Scientist: The target is pyridoxamine 5'-phosphate oxidase from Actinomycetes.

Target sequence: MRPDMTAFSETQRQEFLADLHVGVLSVAAGDRPPASVPIWYGYTPGGNILISTGASSRKARLIEQAGAVSLVVQREEPPYQYVVVEGTVVDTTTPTPLNVREDIAIRYLGEDGGRAFVKSLEGQQSVLFTIRPDRWITADFSGEL

Starting minibinder sequence: QDNLTAKELIDLFEKLKAEFEEIYRTQGVDAARDAIFAFRDASSGRLRNLAIANVHQVLGGEY

Backbone model:
């Protein structure tokens, strides 16, 4: 059986988001089109999305203003699948706690690389946005290919 | 998978950051963005993820 255009179950979408992807974050930008940027994120199934970024960045200002974001994650090779989360910022912490910065960096660079990366950014002011998933949009094209 | 140690990975990150910052300074944001994404597209694994970090470190005022 090929599940064409089948939506993910709750467990499947959470596990997909927890898997390693570089996400695309989108946020309202007033009169300009939404700001969109590839970004690292943290996530554990059932939990919130964690985004740490520079406190003076454009995206940080826009996220603070909008209080809401969209995050898209996808497979870039077959089977093609994607998940979109529309979420609300439920907490903002400045600076990002060290353990959270490390946990996110370790996802993308491995244990030793991630810890070294965070240490190399010592002194840079970060902000942590905690985002509650409100709505999920999922697509599974594995049956199409 | 790259064979870089943690030190080698961070040395590479800092070297790339400096190169992209120079491009930004001398040629502007579009040239720096294009250079960062060209590096990403030529890379795999952790090096692709490292390119994303350079977007934020070099171009955070724009993105």
């Amino acid at each position: 059986m090929r599940p064409d255009m089948t939506a993910f179950s709750e467990t499947q979408r959470q596990e997909f988001l927890a898997d390693l992807h570089v996400g695309v974050l989108s946020v309202a930008a007033g009169d300009r089109p939404p700001a969109s940027v590839p970004i690292w994120y943290g996530y554990t199934p059932g939990g919130n999305i964690l985004i740490s970024t520079g406190a003076s960045s454009r995206k940080a200002r826009l996220i603070e203003q909008a209080g809401a974001v969209s995050l898209v994650v996808q497979r870039e090779e077959p089977p093609y699948q994607y998940v979109v989360v529309e979420g609300t910022v439920v907490d903002t912490t400045t600076p990002t706690p060290l353990n959270v910065r490390e946990d996110i960096a370790i996802r993308y660079l491995g244990e030793d690389g991630g810890r070294a990366f965070v240490k190399s950014l010592e002194g840079q002011q970060s902000v942590l946005f905690t985002i509650r998933p409100d709505r999920w949009i999922t697509a599974d094209f594995s049956g199409e290919l | 998978q790259d064979n870089l140690t943690a030190k080698e990975l961070i040395d590479l990150f800092e070297k790339l950051k400096a190169e992209f910052e120079e491009i930004y300074r001398t040629q502007g944001v579009d040239a720096a963005r294009d250079a960062i994404f060209a590096f990403r597209d030529a890379s795999s694994g952790r090096l692709r993820n490292l390119a994303i970090a350079n977007v934020h470190q070099v171009l955070g005022g724009e993105y």

Colleague: All binding outcomes here are predicted from modelled target-binder complexes rather than measured.

Scientist: The first design carries G61K, near the end of the binder's third helix. What happens?

Colleague: The modelled interface improves, and this design becomes the reference. Glycine and lysine both only graze the target's R58, so no new contact explains the gain. Replacing a flexible glycine may steady the end of the helix.

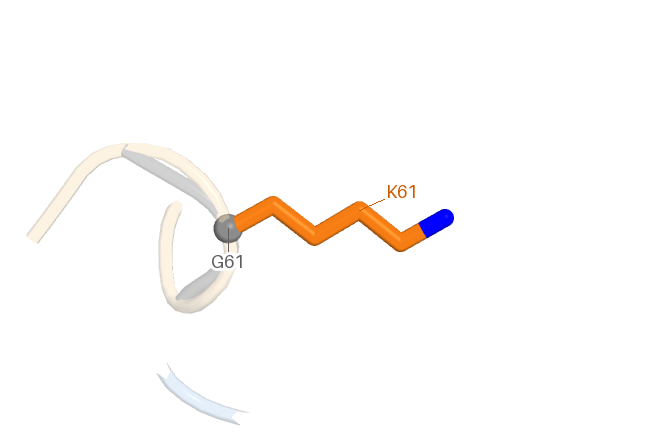
The binder's G61K substitution, with no target residue near enough to draw; in close-ups, old side chains are gray, new ones orange and target residues blue. Here and below, any dashes link polar atoms that lie close in one sampled model; a bond that most other predictions lack is treated as absent in the text.

Scientist: What about V55A, in the same helix?

Colleague: It is predicted to be tolerated, with no real change, so the reference stays. Valine just brushes the target's V37, and alanine has no lasting contact. The binder's Q57 also stops resting against the target's L121. Apparently neither contact contributes much.

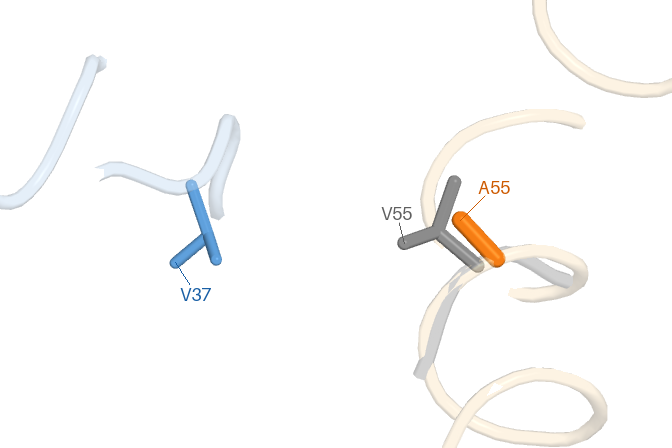
The binder's V55A substitution beside the target's V37.

Scientist: And F13Y/A53R, in the first and third helices?

Colleague: The pair is predicted to be severely damaging. In the reference, the binder's F13 lies against the target's F117, while A53 nestles against the target's W40 and F117. The variant has no reliable placement on the target. Both substitutions bring polar groups to an aromatic patch, but this design cannot separate their effects.

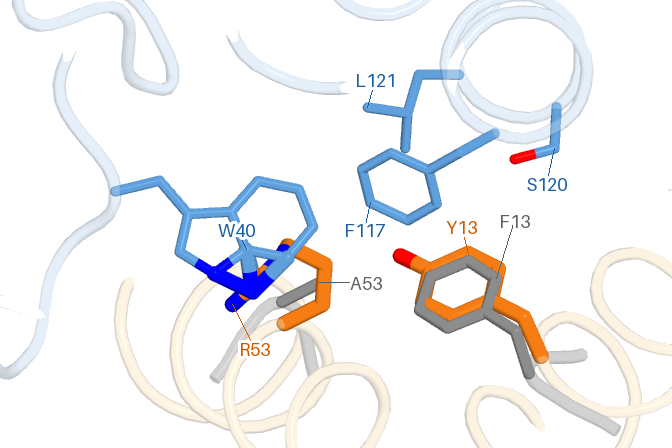
The binder's F13Y/A53R substitutions with the target's W40, F117, S120 and L121.

Scientist: How does A53K fare on its own?

Colleague: The modelled interface deteriorates sharply. Alanine's methyl group fits against the target's W40 and F117, whereas with lysine the binding arrangement becomes uncertain. Burying a charge there is probably costly, which suggests that arginine could have been enough to spoil the previous design.

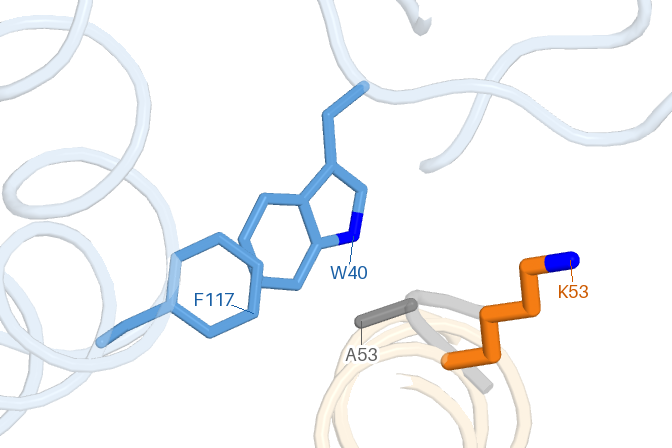
The binder's A53K substitution with the target's W40 and F117.

Scientist: What does K61P do?

Colleague: The prediction is essentially unchanged, and we keep lysine. Proline skims the target's R58, as lysine does, and also the target's R61. It usually disrupts helices, but may do little harm so near the chain's end. The earlier gain therefore seems not to require lysine's charge.

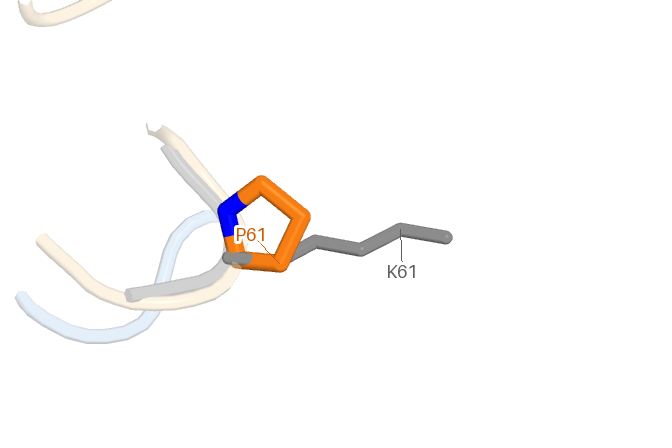
The binder's K61P substitution, with no target residue close enough to be shown.

Scientist: Next is N49L, earlier in the third helix.

Colleague: That is predicted to be highly damaging. Asparagine packs against the target's W40 and Y108, hydrogen bonds to the Y108 backbone, and uses its own backbone to bond with W40. Leucine keeps the packing but loses the hydrogen bonds. Though similar in size, it has no amide, and probably leaves the target's backbone without a polar partner.

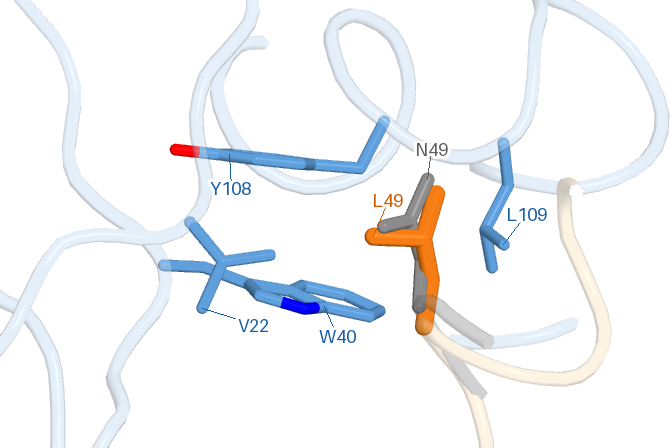
The binder's N49L substitution among the target's V22, W40, Y108 and L109.

Scientist: What comes of E14K/E19K, both in the first helix?

Colleague: Together they are predicted to be advantageous, and they join G61K in the reference. The contacts do not show why: binder position 14 only grazes the target's S120 before and after, and position 19 has no persistent partner. A less negative binder may suit nearby acidic target residues, or the helix itself may benefit. Neither substitution can be credited alone.

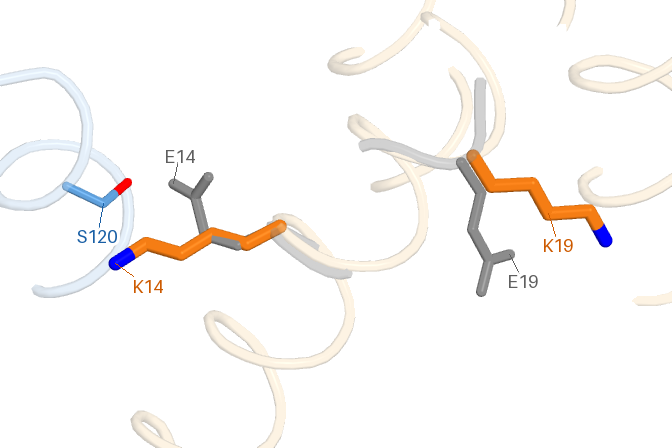
The binder's E14K/E19K substitutions, with the target's S120.

Scientist: And L50F, in the third helix?

Colleague: The modelled interface deteriorates badly. Leucine sits against the target's L109, but the phenylalanine variant finds no dependable position on the target. Both side chains are hydrophobic, so shape is the likely problem. A broad, rigid ring may not fit where leucine does.

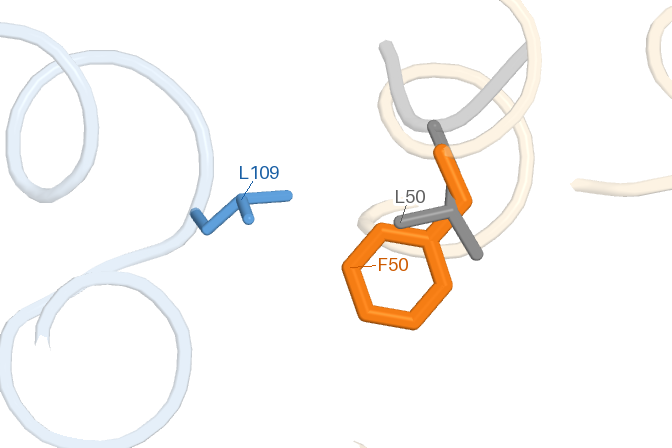
The binder's L50F substitution next to the target's L109.

Scientist: How about G60K, toward the end of that helix?

Colleague: Here the predicted damage is severe. The binder's G60 makes a backbone-to-backbone hydrogen bond with the target's R58, and with lysine the complex cannot be modelled with confidence. Having no side chain probably lets glycine bring the two backbones together.

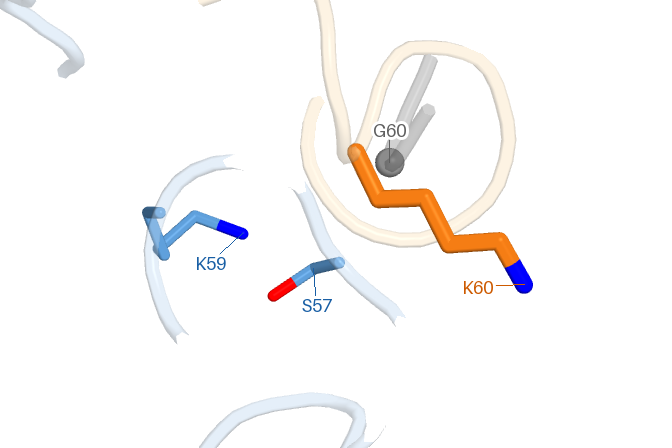
The binder's G60K variant laid onto the reference pose, with the target's S57 and K59.

Scientist: What is the result of E62Y, two residues along?

Colleague: It is predicted to be tolerated, without a gain, so glutamate stays. Either residue makes only glancing contact with the target's R58. Since trading an acid for an aromatic ring matters so little, this position appears to be peripheral.

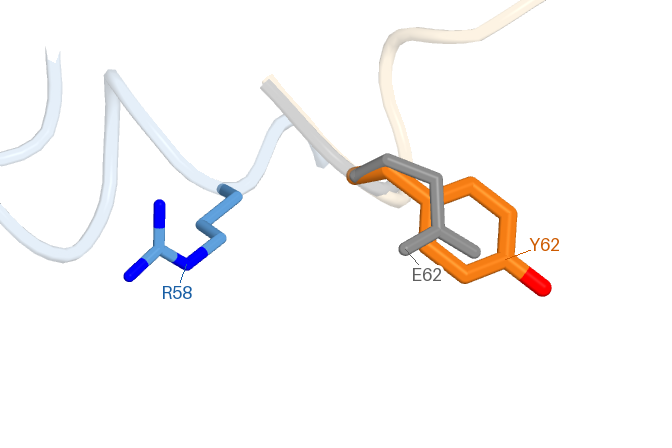
The binder's E62Y substitution near the target's R58.

Scientist: And if position 60 takes threonine, in G60T?

Colleague: The modelled interface deteriorates drastically. In place of glycine's backbone bond to the target's R58, there is again no trustworthy arrangement. Threonine is short and neutral, so lysine's length and charge cannot be the whole explanation. This spot may lack room for a side chain, or need a backbone shape that glycine adopts most easily.

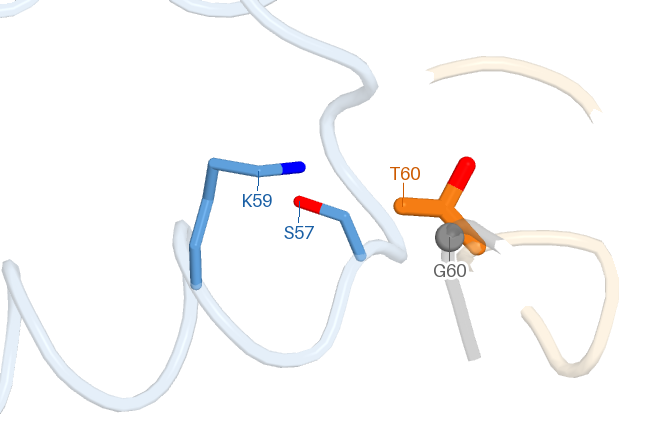
The binder's G60T variant superimposed on the reference pose, with the target's S57 and K59.

Scientist: What about A53M/K61V?

Colleague: The combination is predicted to be tolerated, leaving the reference in place. Methionine packs against the target's W40 and F117 as alanine does, and valine, like lysine, hardly reaches the target's R58. The binder's L50 gains contact with the target's F117, while its F13 loses packing against L121 and its N49 against W40. Opposing effects could cancel, but a long, neutral side chain seems to fit at 53, pointing to charge as lysine's problem there.

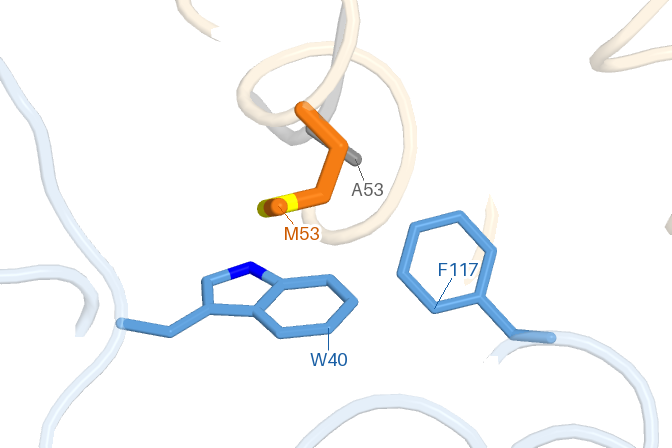
The A53M substitution of this binder design, with the target's W40 and F117.

Scientist: Then F13Y/F37A, in the first and second helices?

Colleague: These are predicted to be strongly damaging. The binder's F13 contacts the target's F117 and L121, while tyrosine keeps only F117. Shrinking the binder's F37 to alanine removes its packing against the target's P38. A hydroxyl in a greasy patch and the loss of a ring against proline could each hurt. F13Y appears only in pairs, so its share is unclear.

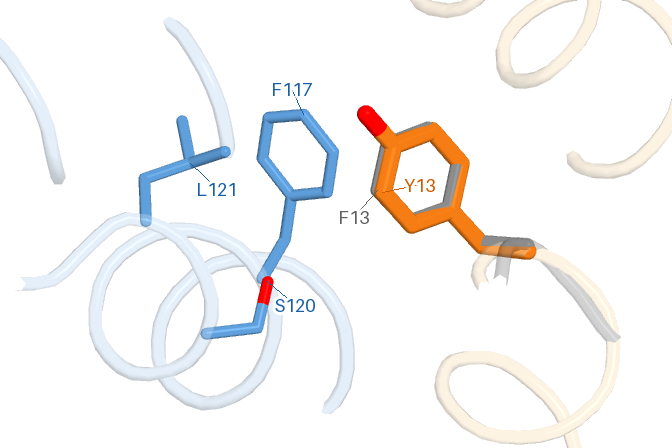
The F13Y substitution of this binder design, with the target's F117, S120 and L121.

Scientist: How does H56N turn out, in the third helix?

Colleague: The modelled interface deteriorates. Histidine packs against the target's V37, I39 and K59, and hydrogen bonds to K59 and the P38 backbone. Asparagine retains only the bond to K59, and the binder's F13 also loses the target's L121. The smaller amide seems to supply part of histidine's polar chemistry without filling its space.

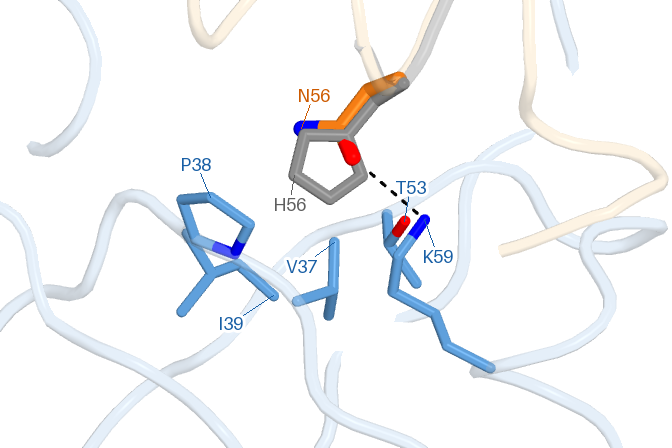
The binder's H56N substitution among the target's V37, P38, I39, T53 and K59.

Scientist: And I52T/Q57M, along that same helix?

Colleague: This pair is predicted to be damaging. Threonine touches the same target residues as isoleucine, V22, P38, I39 and W40, but offers that hydrophobic patch less carbon and a hydroxyl. Methionine trades glutamine's hydrogen bond to the target's Q124 for packing against L121, which the binder's F13 no longer contacts. Either substitution could be responsible.

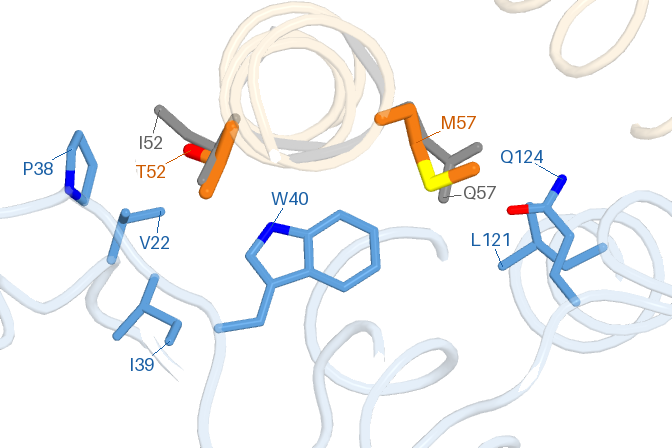
The binder's I52T/Q57M substitutions with the target's V22, P38, I39, W40, L121 and Q124.

Scientist: What happens with V55F?

Colleague: The modelled interface improves greatly, and F55 enters the reference. Where valine scarcely reaches the target's V37, phenylalanine packs against it. Elsewhere, the binder's L9 gains contact with the target's G113, and its Y63 loses a backbone hydrogen bond to the target's K59. The ring probably covers hydrophobic surface that valine and alanine are too short to use, which would explain why trimming this position changes so little.

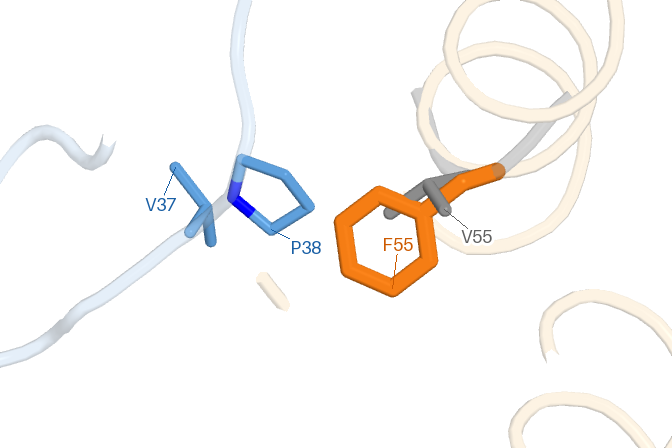
The binder's V55F substitution with the target's V37 and P38.

Scientist: How about A6N, near the start of the first helix?

Colleague: It is predicted to be damaging. Asparagine keeps alanine's contact with the target's D112 and adds a hydrogen bond to the backbone of its G113. However, the binder's L9 loses its packing against the target's L109 and G113. The larger side chain may nudge the helix away, costing more than the new bond provides.

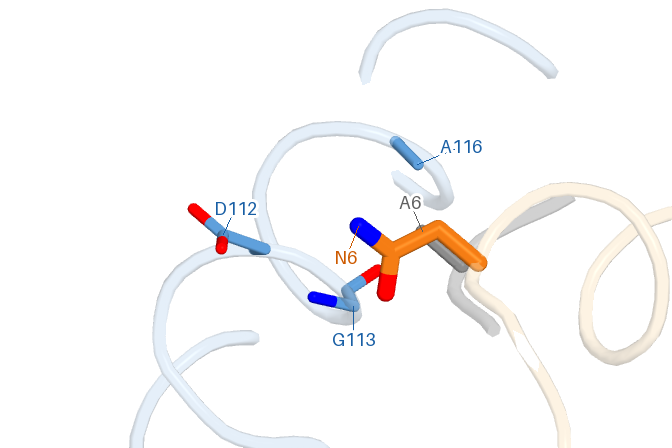
The binder's A6N substitution with the target's D112, G113 and A116.

Scientist: And H56Y?

Colleague: The modelled interface deteriorates steeply. Tyrosine hydrogen bonds to the target's backbone at P38 and I39 and packs against P38, I39 and K59. It gives up histidine's packing against V37 and its bond to K59. Those losses alone hardly explain so large a drop, especially beside asparagine's milder result, but the longer ring may strain the fit.

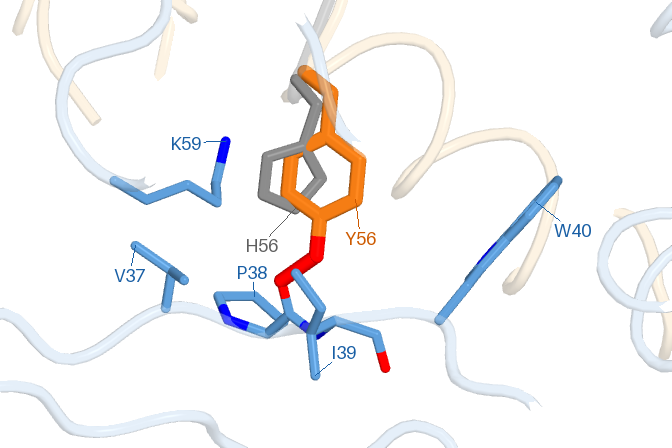
The binder's H56Y substitution among the target's V37, P38, I39, W40 and K59.

Scientist: Which design is best overall?

Colleague: The one carrying E14K/E19K/V55F/G61K, whose predicted binding is far better than the starting design's, with a confidently modelled interface.

Final sequence: QDNLTAKELIDLFKKLKAKFEEIYRTQGVDAARDAIFAFRDASSGRLRNLAIANFHQVLGKEY

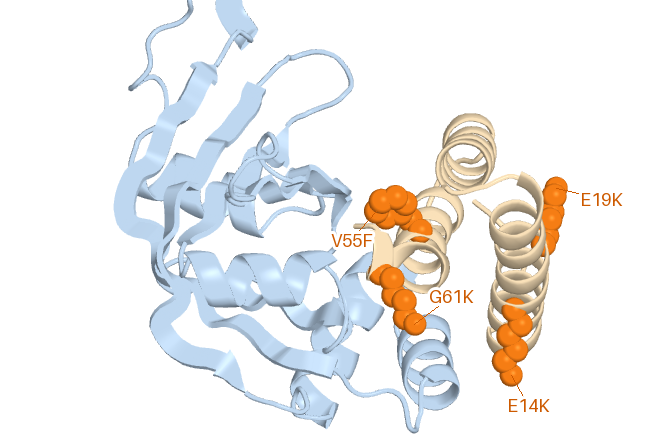
The whole final complex, with the target pale blue, the binder pale orange and side chains that differ from the start as orange spheres.

Scientist: So what does this target want from a binder?

Colleague: The predictions favor a closely fitted third helix that combines hydrophobic packing with hydrogen bonds to the target's backbone. On the binder, they favor N49 for bonding to the target's Y108 and W40, H56 for its fit among V37, P38, I39 and K59, and G60 for its close approach to R58. Binder position 50 prefers leucine to phenylalanine against the target's L109. Position 53 suits a nonpolar residue, alanine or apparently methionine, against the target's W40 and F117. At 55, an aromatic ring reaching the target's V37 gives the largest predicted gain.

The binder's F13, F37 and I52 cover hydrophobic target surface, and its Q57 bonds to the target's Q124. They look worth keeping, though the evidence comes only from paired substitutions. The first helix does better with a small alanine at 6 and with lysines at 14 and 19 together, while 61 and 62 accept varied side chains.

The predictions argue against a positive charge at binder position 53, a bulky ring at 50, losing the amide at 49, and replacing H56 or G60. They also disfavor adding a hydrogen bond at the expense of neighbouring packing.